The target was a histone-like protein, with this sequence: MARKLMQRNVTSTKVEFSEVIVQDGAPTIVPCEPVVLTGKLSEEKALSAIKRKNPDKNVVVTNVSHETALYTMPVDKFIELADKSTQA

The starting nanobody, numbered sequentially along its chain, was: EVQLVESGGGVVQPGGSLRLSCAASGFSISLYLMSWVRQAPGKGPEWVSSIIAADGKTYYADSVKGRFTISRDNSKNTLYLQMNSLRPEDTALYYCARETPPEPPGRSKSSQGTLVTVSS

Computed backbone of the complex, before any changes:
Amino acid sequence: MARKLMQRNVTSTKVEFSEVIVQDGAPTIVPCEPVVLTGKLSEEKALSAIKRKNPDKNVVVTNVSHETALYTMPVDKFIELADKSTQA
Amino acid sequence: EVQLVESGGGVVQPGGSLRLSCAASGFSISLYLMSWVRQAPGKGPEWVSSIIAADGKTYYADSVKGRFTISRDNSKNTLYLQMNSLRPEDTALYYCARETPPEPPGRSKSSQGTLVTVSS
């Protein structure tokens, strides 16, 4: 393991999306479990990814947000923390 | 900042037409379910029409089917409502909305709306 610390910006894209369901002729949106994607994705690419993951649902994006965090740690610690933070 | 600005309302005789516009800023309408809602004096809000801007799928309340047409121009980030064969019961304040899952109630960035009055 290298003695030097690593610094790396990690950006993720949180996509909140919903299924469009028609009830009594009117559309209603029902929230789906948000998806966190690696990288800084545009809204267009985020929608494409969500549609690909949900091919049998009529889905719309309801929010896209990005988070960038700077990590400074030894490599083995970085891998351990990155695994835990992607679950949050 | 998310903003929605409605325009195009006015006074018109029964049977007339109006075209409402909703200019959006701070987000792209092309990804969302967008709606027109109206509120007549002394009544609660009534959903009028919706469009999924990405694929153009539209939805209408029974009271307006065949008379109103929702549309959008994604390049202008603008939503439209073409209203034909207007009736006195269409008199209301019309506003557009970006559909979101429930958050603290009443949190719309635009609450101005555009007034439509249909009277002889």
């Amino acid at each position: 393991m290298a003695r030097k610390l690593m610094q790396r910006n990690v950006t993720s894209t949180k996509v909140e999306f919903s299924e469009v369901i028609v009830q009594d002729g009117a559309p209603t949106i029902v929230p789906c479990e948000p998806v966190v994607l690696t990288g800084k994705l545009s809204e267009e690419k985020a929608l494409s990814a969500i549609k690909r993951k949900n091919p049998d649902k009529n889905v719309v994006v309801t929010n896209v947000s990005h988070e960038t965090a700077l990590y400074t740690m030894p490599v083995d610690k970085f891998i351990e923390l990155a695994d835990k933070s992607t679950q949050a | 900042e998310v903003q929605l600005v409605e325009s195009g309302g006015g006074v018109v005789q029964p049977g007339g037409s109006l075209r409402l516009s909703c200019a959006a800023s701070g987000f792209s309408i092309s990804l969302y379910l967008m709606s027109w809602v109206r509120q007549a004096p002394g009544k609660g809000p009534e959903w009028v029409s919706s469009i999924i801007a990405a694929d153009g799928k539209t939805y209408y309340a029974d009271s307006v089917k065949g008379r109103f047409t929702i549309s959008r121009d994604n390049s202008k980030n603008t939503l439209y409502l073409q209203m034909n064969s207007l009736r006195p019961e269409d008199t209301a304040l019309y506003y557009c909305a970006r559909e979101t899952p429930p958050e603290p109630p009443g949190r719309s960035k635009s609450s101005q709306g555009t007034l439509v009055t249909v009277s002889s």

Every structure and binding outcome described here was predicted by computation, and none was measured.

The first mutant was L33I, at a binder leucine that only grazed the target's Pro27, Ile29 and Val60. The short version for L33I was that predicted binding was worse than for the starting design, which remained the template. The mutant could not be placed reliably on the target. Since the two side chains are about equally large and hydrophobic, branching next to the backbone was the probable difficulty.

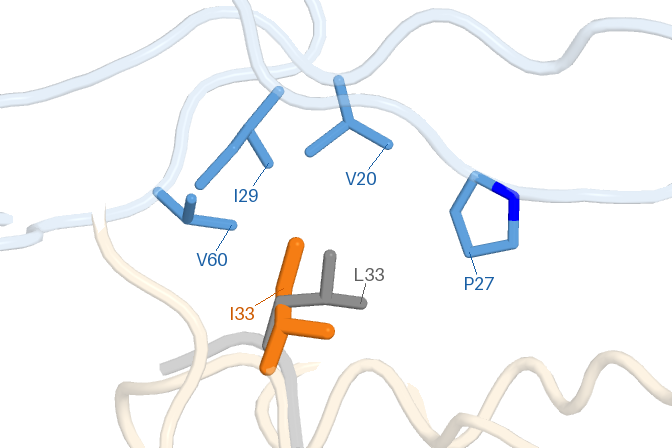
L33I, with the old side chain in gray, the new one in orange, and target residues Val20, Pro27, Ile29 and Val60 in blue. Each close-up shows one of several predicted models, with close polar atoms joined by dashes; the text goes by what most predictions agree on, which may be fewer bonds.

K57I replaced a binder lysine that brushed Asn58 in a target loop. Following this mutation, the target was predicted to be bound better than by the template. Ile57 made just as little contact with Asn58, but the binder's Ile52 now packed against that residue. Removing a positive charge may have helped this edge of the interface settle. The mutant became the template.

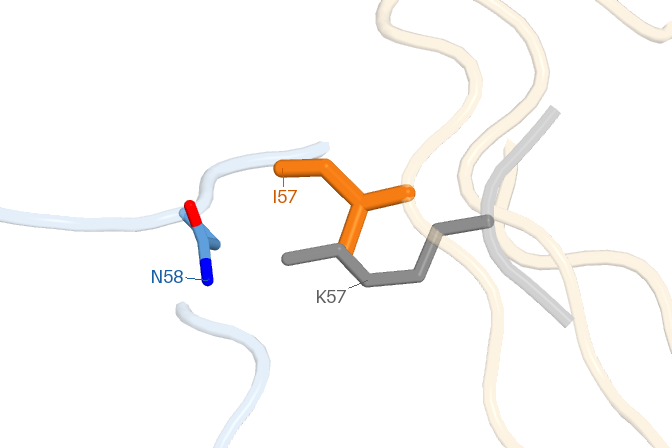
K57I beside the target's Asn58.

L33M changed the binder's Leu33, which in this template rested on the target's Val20, Pro27 and Ile29. Swapped into the template, it severely impaired modelled binding. Methionine kept the same partners, and elsewhere the binder's Leu31 reached target Glu44 while its Tyr32 hydrogen-bonded to target Glu43. However, Leu31 lost its backbone hydrogen bond to target Val61, and binder Ile52 left target Asn58. The longer side chain may have nudged the binder out of register with the target strand. Leu33 stayed.

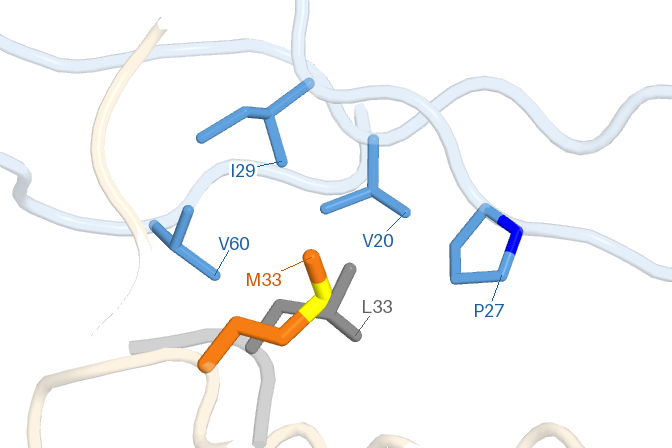
L33M among the target's Val20, Pro27, Ile29 and Val60.

P101L replaced a binder proline that lay against the target's Ile29, Pro31 and Thr62. This mutation was expected to leave the complex about as stable as before. Leucine kept only the contact with Ile29, which suggested that neither the proline's wider packing nor its rigid ring was essential. The template was unchanged.

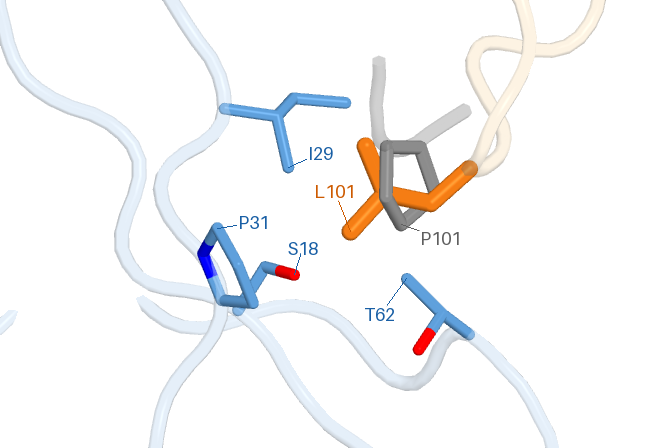
P101L with the target's Ser18, Ile29, Pro31 and Thr62.

S30I+P101T changed that same proline along with the binder's Ser30, which skimmed Leu47 on the target helix. The binder bearing both mutations was predicted to engage the target more tightly than the template did. Yet Ile30 only skimmed Leu47 too, and Thr101 hardly reached target Ile29. The contacts did not explain the gain, and neither mutation could be credited alone. Both went into the template.

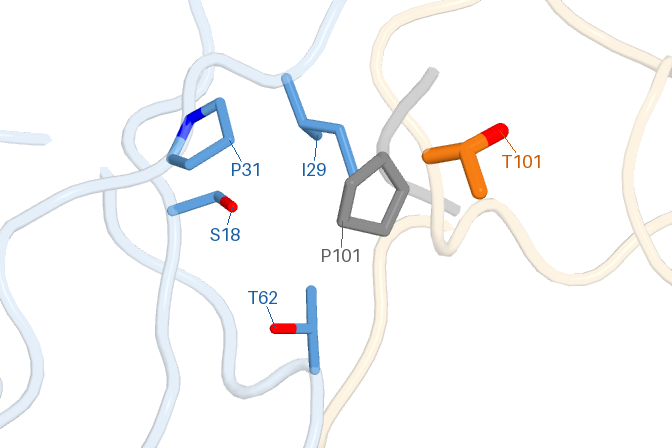
P101T with the target's Ser18, Ile29, Pro31 and Thr62.

P104N altered a binder proline with no persistent contact with the target. In short, it was predicted to bind worse than the template, and it was dropped. Asn104 found no lasting partner either, so the effect was presumably indirect. Proline restricts the backbone, and here it may have held the binder's loop in a useful shape.

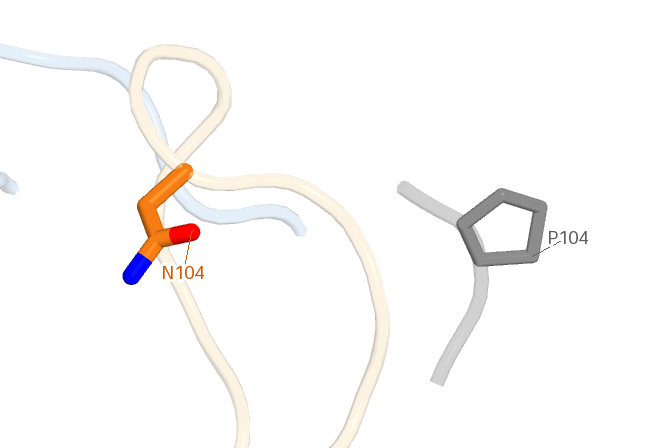
P104N, with the old binder laid onto the new pose and no target residue near enough to draw.

E103D shortened a binder glutamate that lightly touched the target's Thr28. Following the mutation, the target was expected to be bound about as well as by the template. Aspartate kept both the charge and the marginal contact, so reach seemed to matter little here. The template kept Glu103.

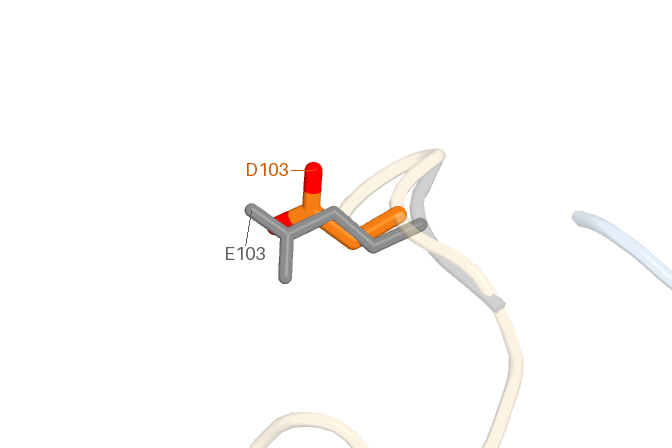
E103D, with no target residue close enough to be shown.

L31R+Y59A changed two separate parts of the binder. Leu31 had packed against the target's Glu43, Leu47 and Val61, with a backbone hydrogen bond to Val61, while Tyr59 had covered the target's Val20, Val22 and Pro27. Introduced into the template, the pair greatly impaired predicted binding and was discarded. No dependable arrangement of the complex emerged. Stripping the ring from a hydrophobic patch and forcing a long, charged side chain against the helix were both plausible causes, but they could not be separated.

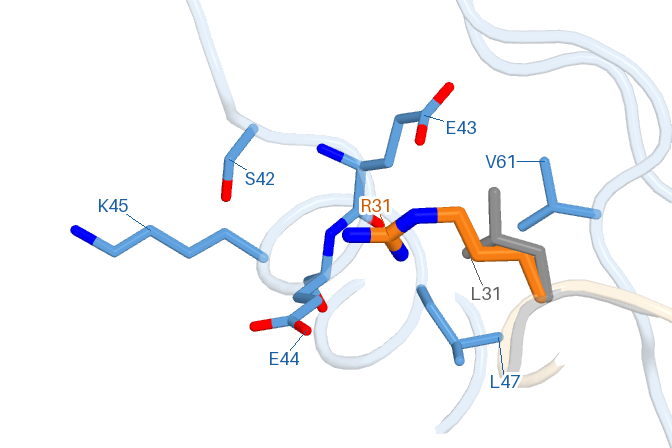
L31R laid onto the earlier design's pose, with the target's Ser42, Glu43, Glu44, Lys45, Leu47 and Val61.

Y59G changed only the binder tyrosine lying over the target's Val20, Val22 and Pro27. It was expected to weaken the complex drastically, and the modelling again gave no trustworthy placement. Glycine has no side chain to cover those nonpolar residues and may also loosen the binder's own strand. Losing the ring could therefore have been enough to account for the previous mutant as well. Tyr59 stayed.

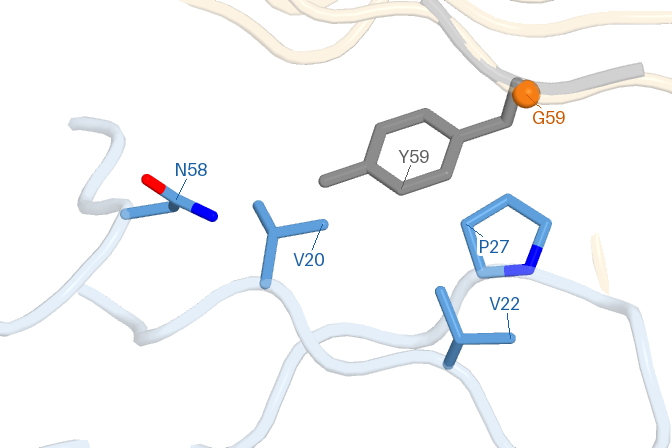
Y59G with the target's Val20, Val22, Pro27 and Asn58.

L31W+P102R enlarged the binder's Leu31, which sat against target Glu43, Leu47 and Val61, and replaced its Pro102, which rested on target Pro31. The binder bearing this pair was computed to engage the target far less tightly than the template did. Even so, Trp31 kept the leucine's contacts and backbone bond and added target Glu44, while Arg102 traded Pro31 for a salt bridge with target Glu16. Crowding at the helix or loss of the proline's stiffness and packing may have outweighed the new contacts. Neither mutation was kept.

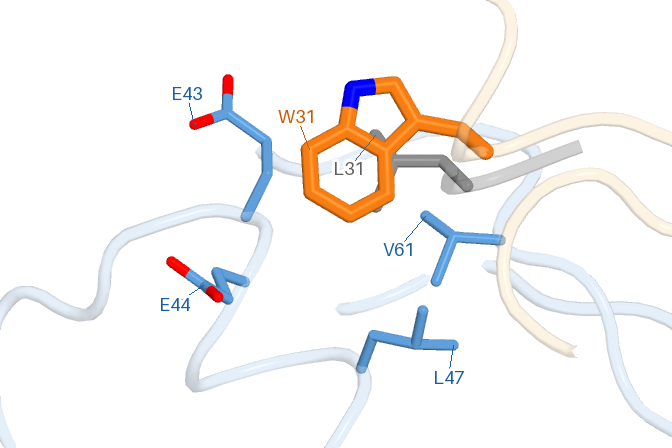
L31W against the target's Glu43, Glu44, Leu47 and Val61.

I52T+T101Y replaced the binder's Ile52, nestled against target Val20, Asn58 and Val60, and its Thr101, which just reached target Ile29. The short version was much worse predicted binding, with no reliable model of the complex. A polar hydroxyl would probably sit poorly between the valines, although the bulky tyrosine could also have contributed. The template stood.

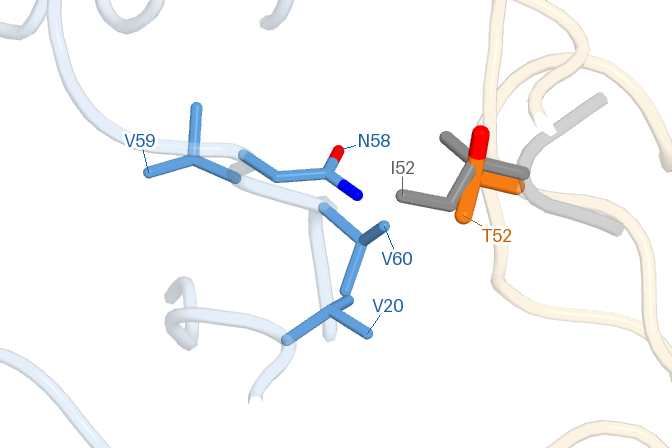
I52T with the target's Val20, Asn58, Val59 and Val60.

I52D, on its own, put a carboxylate where the binder's isoleucine had met target Val20, Asn58 and Val60. Following this mutation, the target was predicted to be bound far more weakly than by the template. The mutant could not be positioned with any confidence and was set aside. Burying a charge against valines means shedding water with little in return, so both substitutions pointed to a need for a nonpolar residue here.

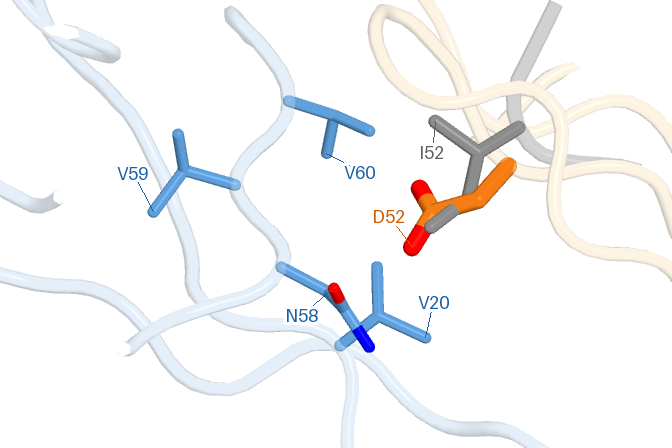
I52D laid onto the earlier design's pose, with the target's Val20, Asn58, Val59 and Val60.

L31A cut the binder leucine that touched target Glu43, Leu47 and Val61 down to a methyl group. Swapped into the template, it boosted predicted binding and was carried forward. Ala31 gave up Leu47 but kept Glu43, Val61 and the backbone hydrogen bond. The binder's Tyr32 now packed against target Glu43 and hydrogen-bonded to it, and its Ser28 added a backbone hydrogen bond to the same glutamate. Meanwhile, binder Leu33 and Ile52 let go of target Pro27 and Asn58, respectively. The smaller side chain probably let the loop settle closer to the helix, which would also fit the poor showing of the pairs containing arginine or tryptophan here.

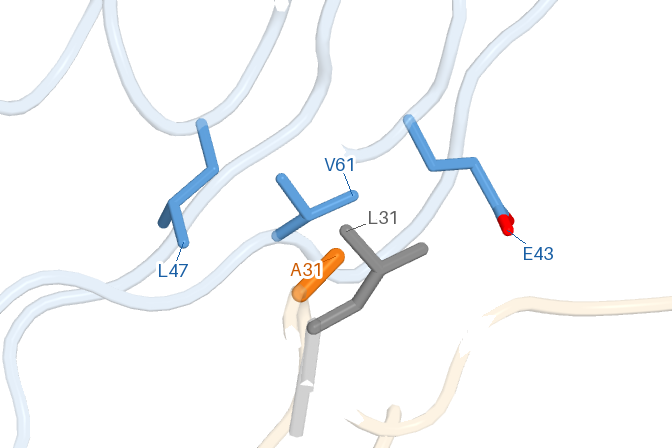
L31A with the target's Glu43, Leu47 and Val61.

I57Q put a neutral, polar side chain where the binder's Ile57 brushed target Asn58. It was expected to leave the strength of the complex essentially unchanged. Gln57 made the same faint contact. Binder Leu33 regained target Pro27, binder Tyr59 lost target Val20, and the salt bridge from binder Asp55 to target Lys51 disappeared. Since glutamine served as well as isoleucine, the earlier gain at this position probably came from removing lysine. The template kept Ile57.

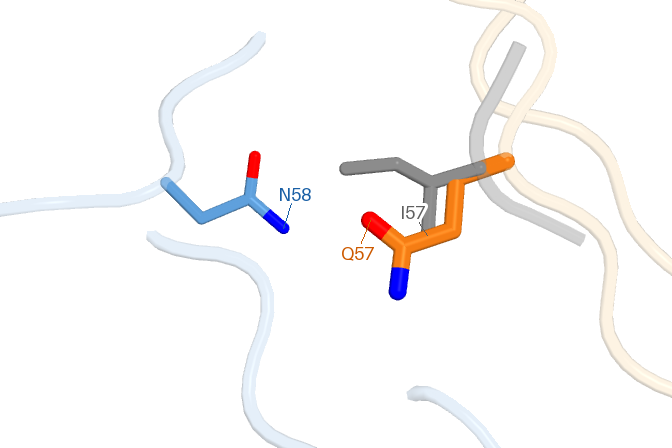
I57Q beside the target's Asn58.

I52V trimmed a carbon from the binder residue lying against target Val20 and Val60. The binder bearing it was predicted to engage the target about as tightly as the template did. Val52 held on to Val60 but not Val20, and binder Tyr59 gained a hydrogen bond to target Asn58. A slightly smaller side chain was apparently tolerated as long as it stayed nonpolar. Ile52 was retained.

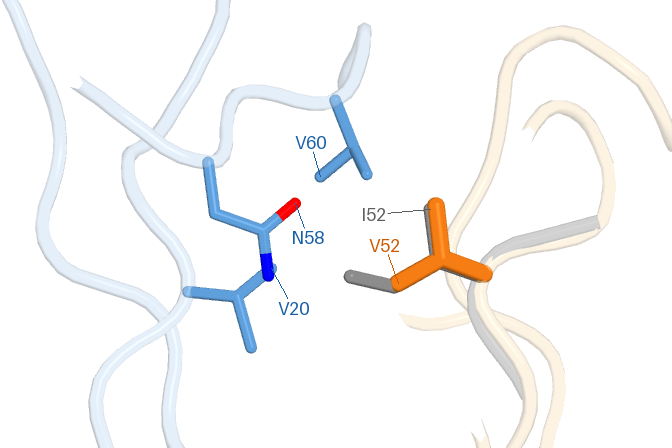
I52V with the target's Val20, Asn58 and Val60.

Y32M+R98K replaced the binder's Tyr32, which hydrogen-bonded to target Glu43 and packed against Glu43, Val61 and Thr62, and its Arg98, which only grazed Glu43. Put briefly, predicted binding was far worse, and the pair was rejected. Met32 made only glancing contact with target Glu43, Val60 and Val61, and Lys98 had no consistent partner. Binder Leu33 picked up target Pro27, but binder Ile52 came off target Val60. Losing the tyrosine's ring and hydroxyl seemed the likelier cause, though R98K was never tested alone.

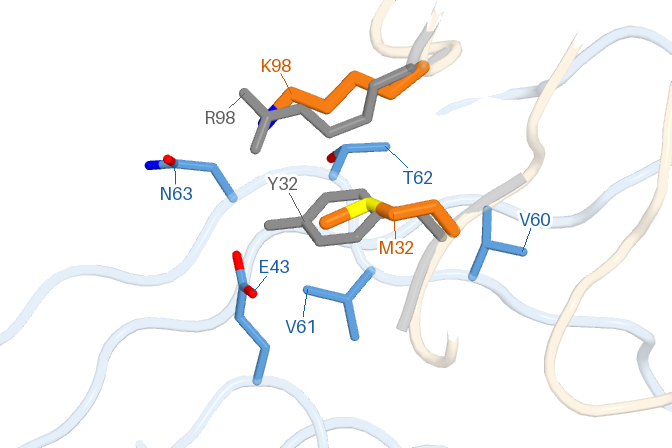
Y32M+R98K with the target's Glu43, Val60, Val61, Thr62 and Asn63.

Y32L changed only that tyrosine, with its hold on target Glu43, Val61 and Thr62. Following the mutation, the target was expected to be bound less well than by the template. Leu32 packed against Thr62 alone, and both this position and binder Ser28 lost their hydrogen bonds to Glu43. The binder's Leu33 and Ile52 slid off target Val60, the former onto target Pro27 and Ile29 and the latter onto target Asn58. Hydrophobic bulk alone seemed unable to replace a ring that also presented a hydroxyl to the glutamate, and Tyr32 stayed.

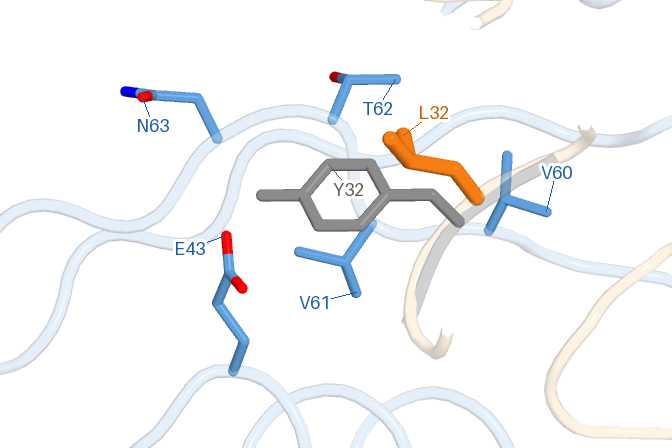
Y32L with the target's Glu43, Val60, Val61, Thr62 and Asn63.

Y59F+T100I removed hydroxyls at the binder's Tyr59, over target Val20, Val22 and Pro27, and its Thr100, against target Thr62. Placed in the template, the pair did not appreciably alter modelled binding and was not adopted. Phe59 and Ile100 both kept their predecessors' contacts. Set beside the glycine mutant, this suggested that the ring mattered at position 59 and the hydroxyl did not.

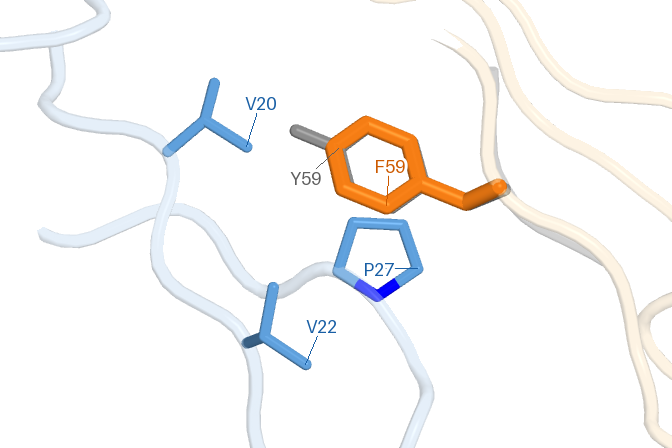
Y59F over the target's Val20, Val22 and Pro27.

The best design overall carried S30I+L31A+K57I+P101T. It had a confidently modelled interface and was predicted to bind far better than the starting nanobody.

Its sequence was: EVQLVESGGGVVQPGGSLRLSCAASGFSIIAYLMSWVRQAPGKGPEWVSSIIAADGITYYADSVKGRFTISRDNSKNTLYLQMNSLRPEDTALYYCARETTPEPPGRSKSSQGTLVTVSS

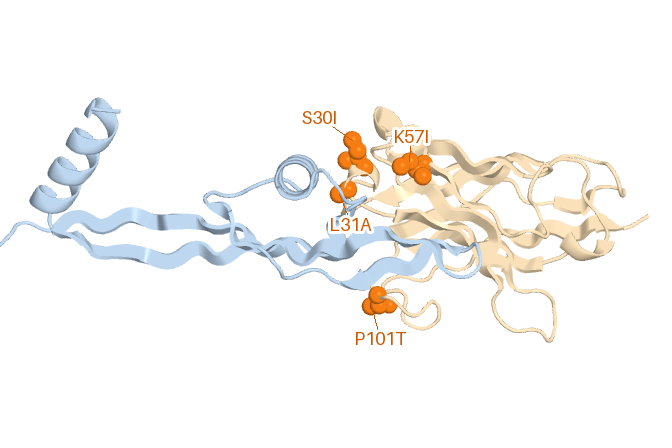
The whole final complex, with the target in pale blue, the binder in pale orange and the side chains that differ from the start as orange spheres.

Taken together, the predictions favored a binder that covered the target's hydrophobic strands with well-fitting nonpolar side chains. That meant leucine at 33 against target Val20 and Val60, isoleucine or valine at 52 against target Val60, and an aromatic ring at 59 over target Val20, Val22 and Pro27. The binder's Trp47 lay on target Ala26 and Pro27 and its Pro102 on target Pro31, although neither was varied alone. At the helix, the predictions favored a small residue at 31, with its backbone hydrogen-bonded to target Val61, and tyrosine at 32, joining binder Ser28 in bonding to target Glu43.

The edges were more permissive, accepting either neutral residue tried at 57, threonine or isoleucine at 100, several side chains at 101 and either acid at 103. The changes to avoid were polarity or charge at 52, a differently shaped side chain at 33, loss of the ring at 32 or 59, lysine at 57, loss of Pro104 and probably bulk at 31. Extra contacts alone did not ensure better predicted binding, which seemed to depend more on seating the hydrophobic residues and the backbone hydrogen bond together.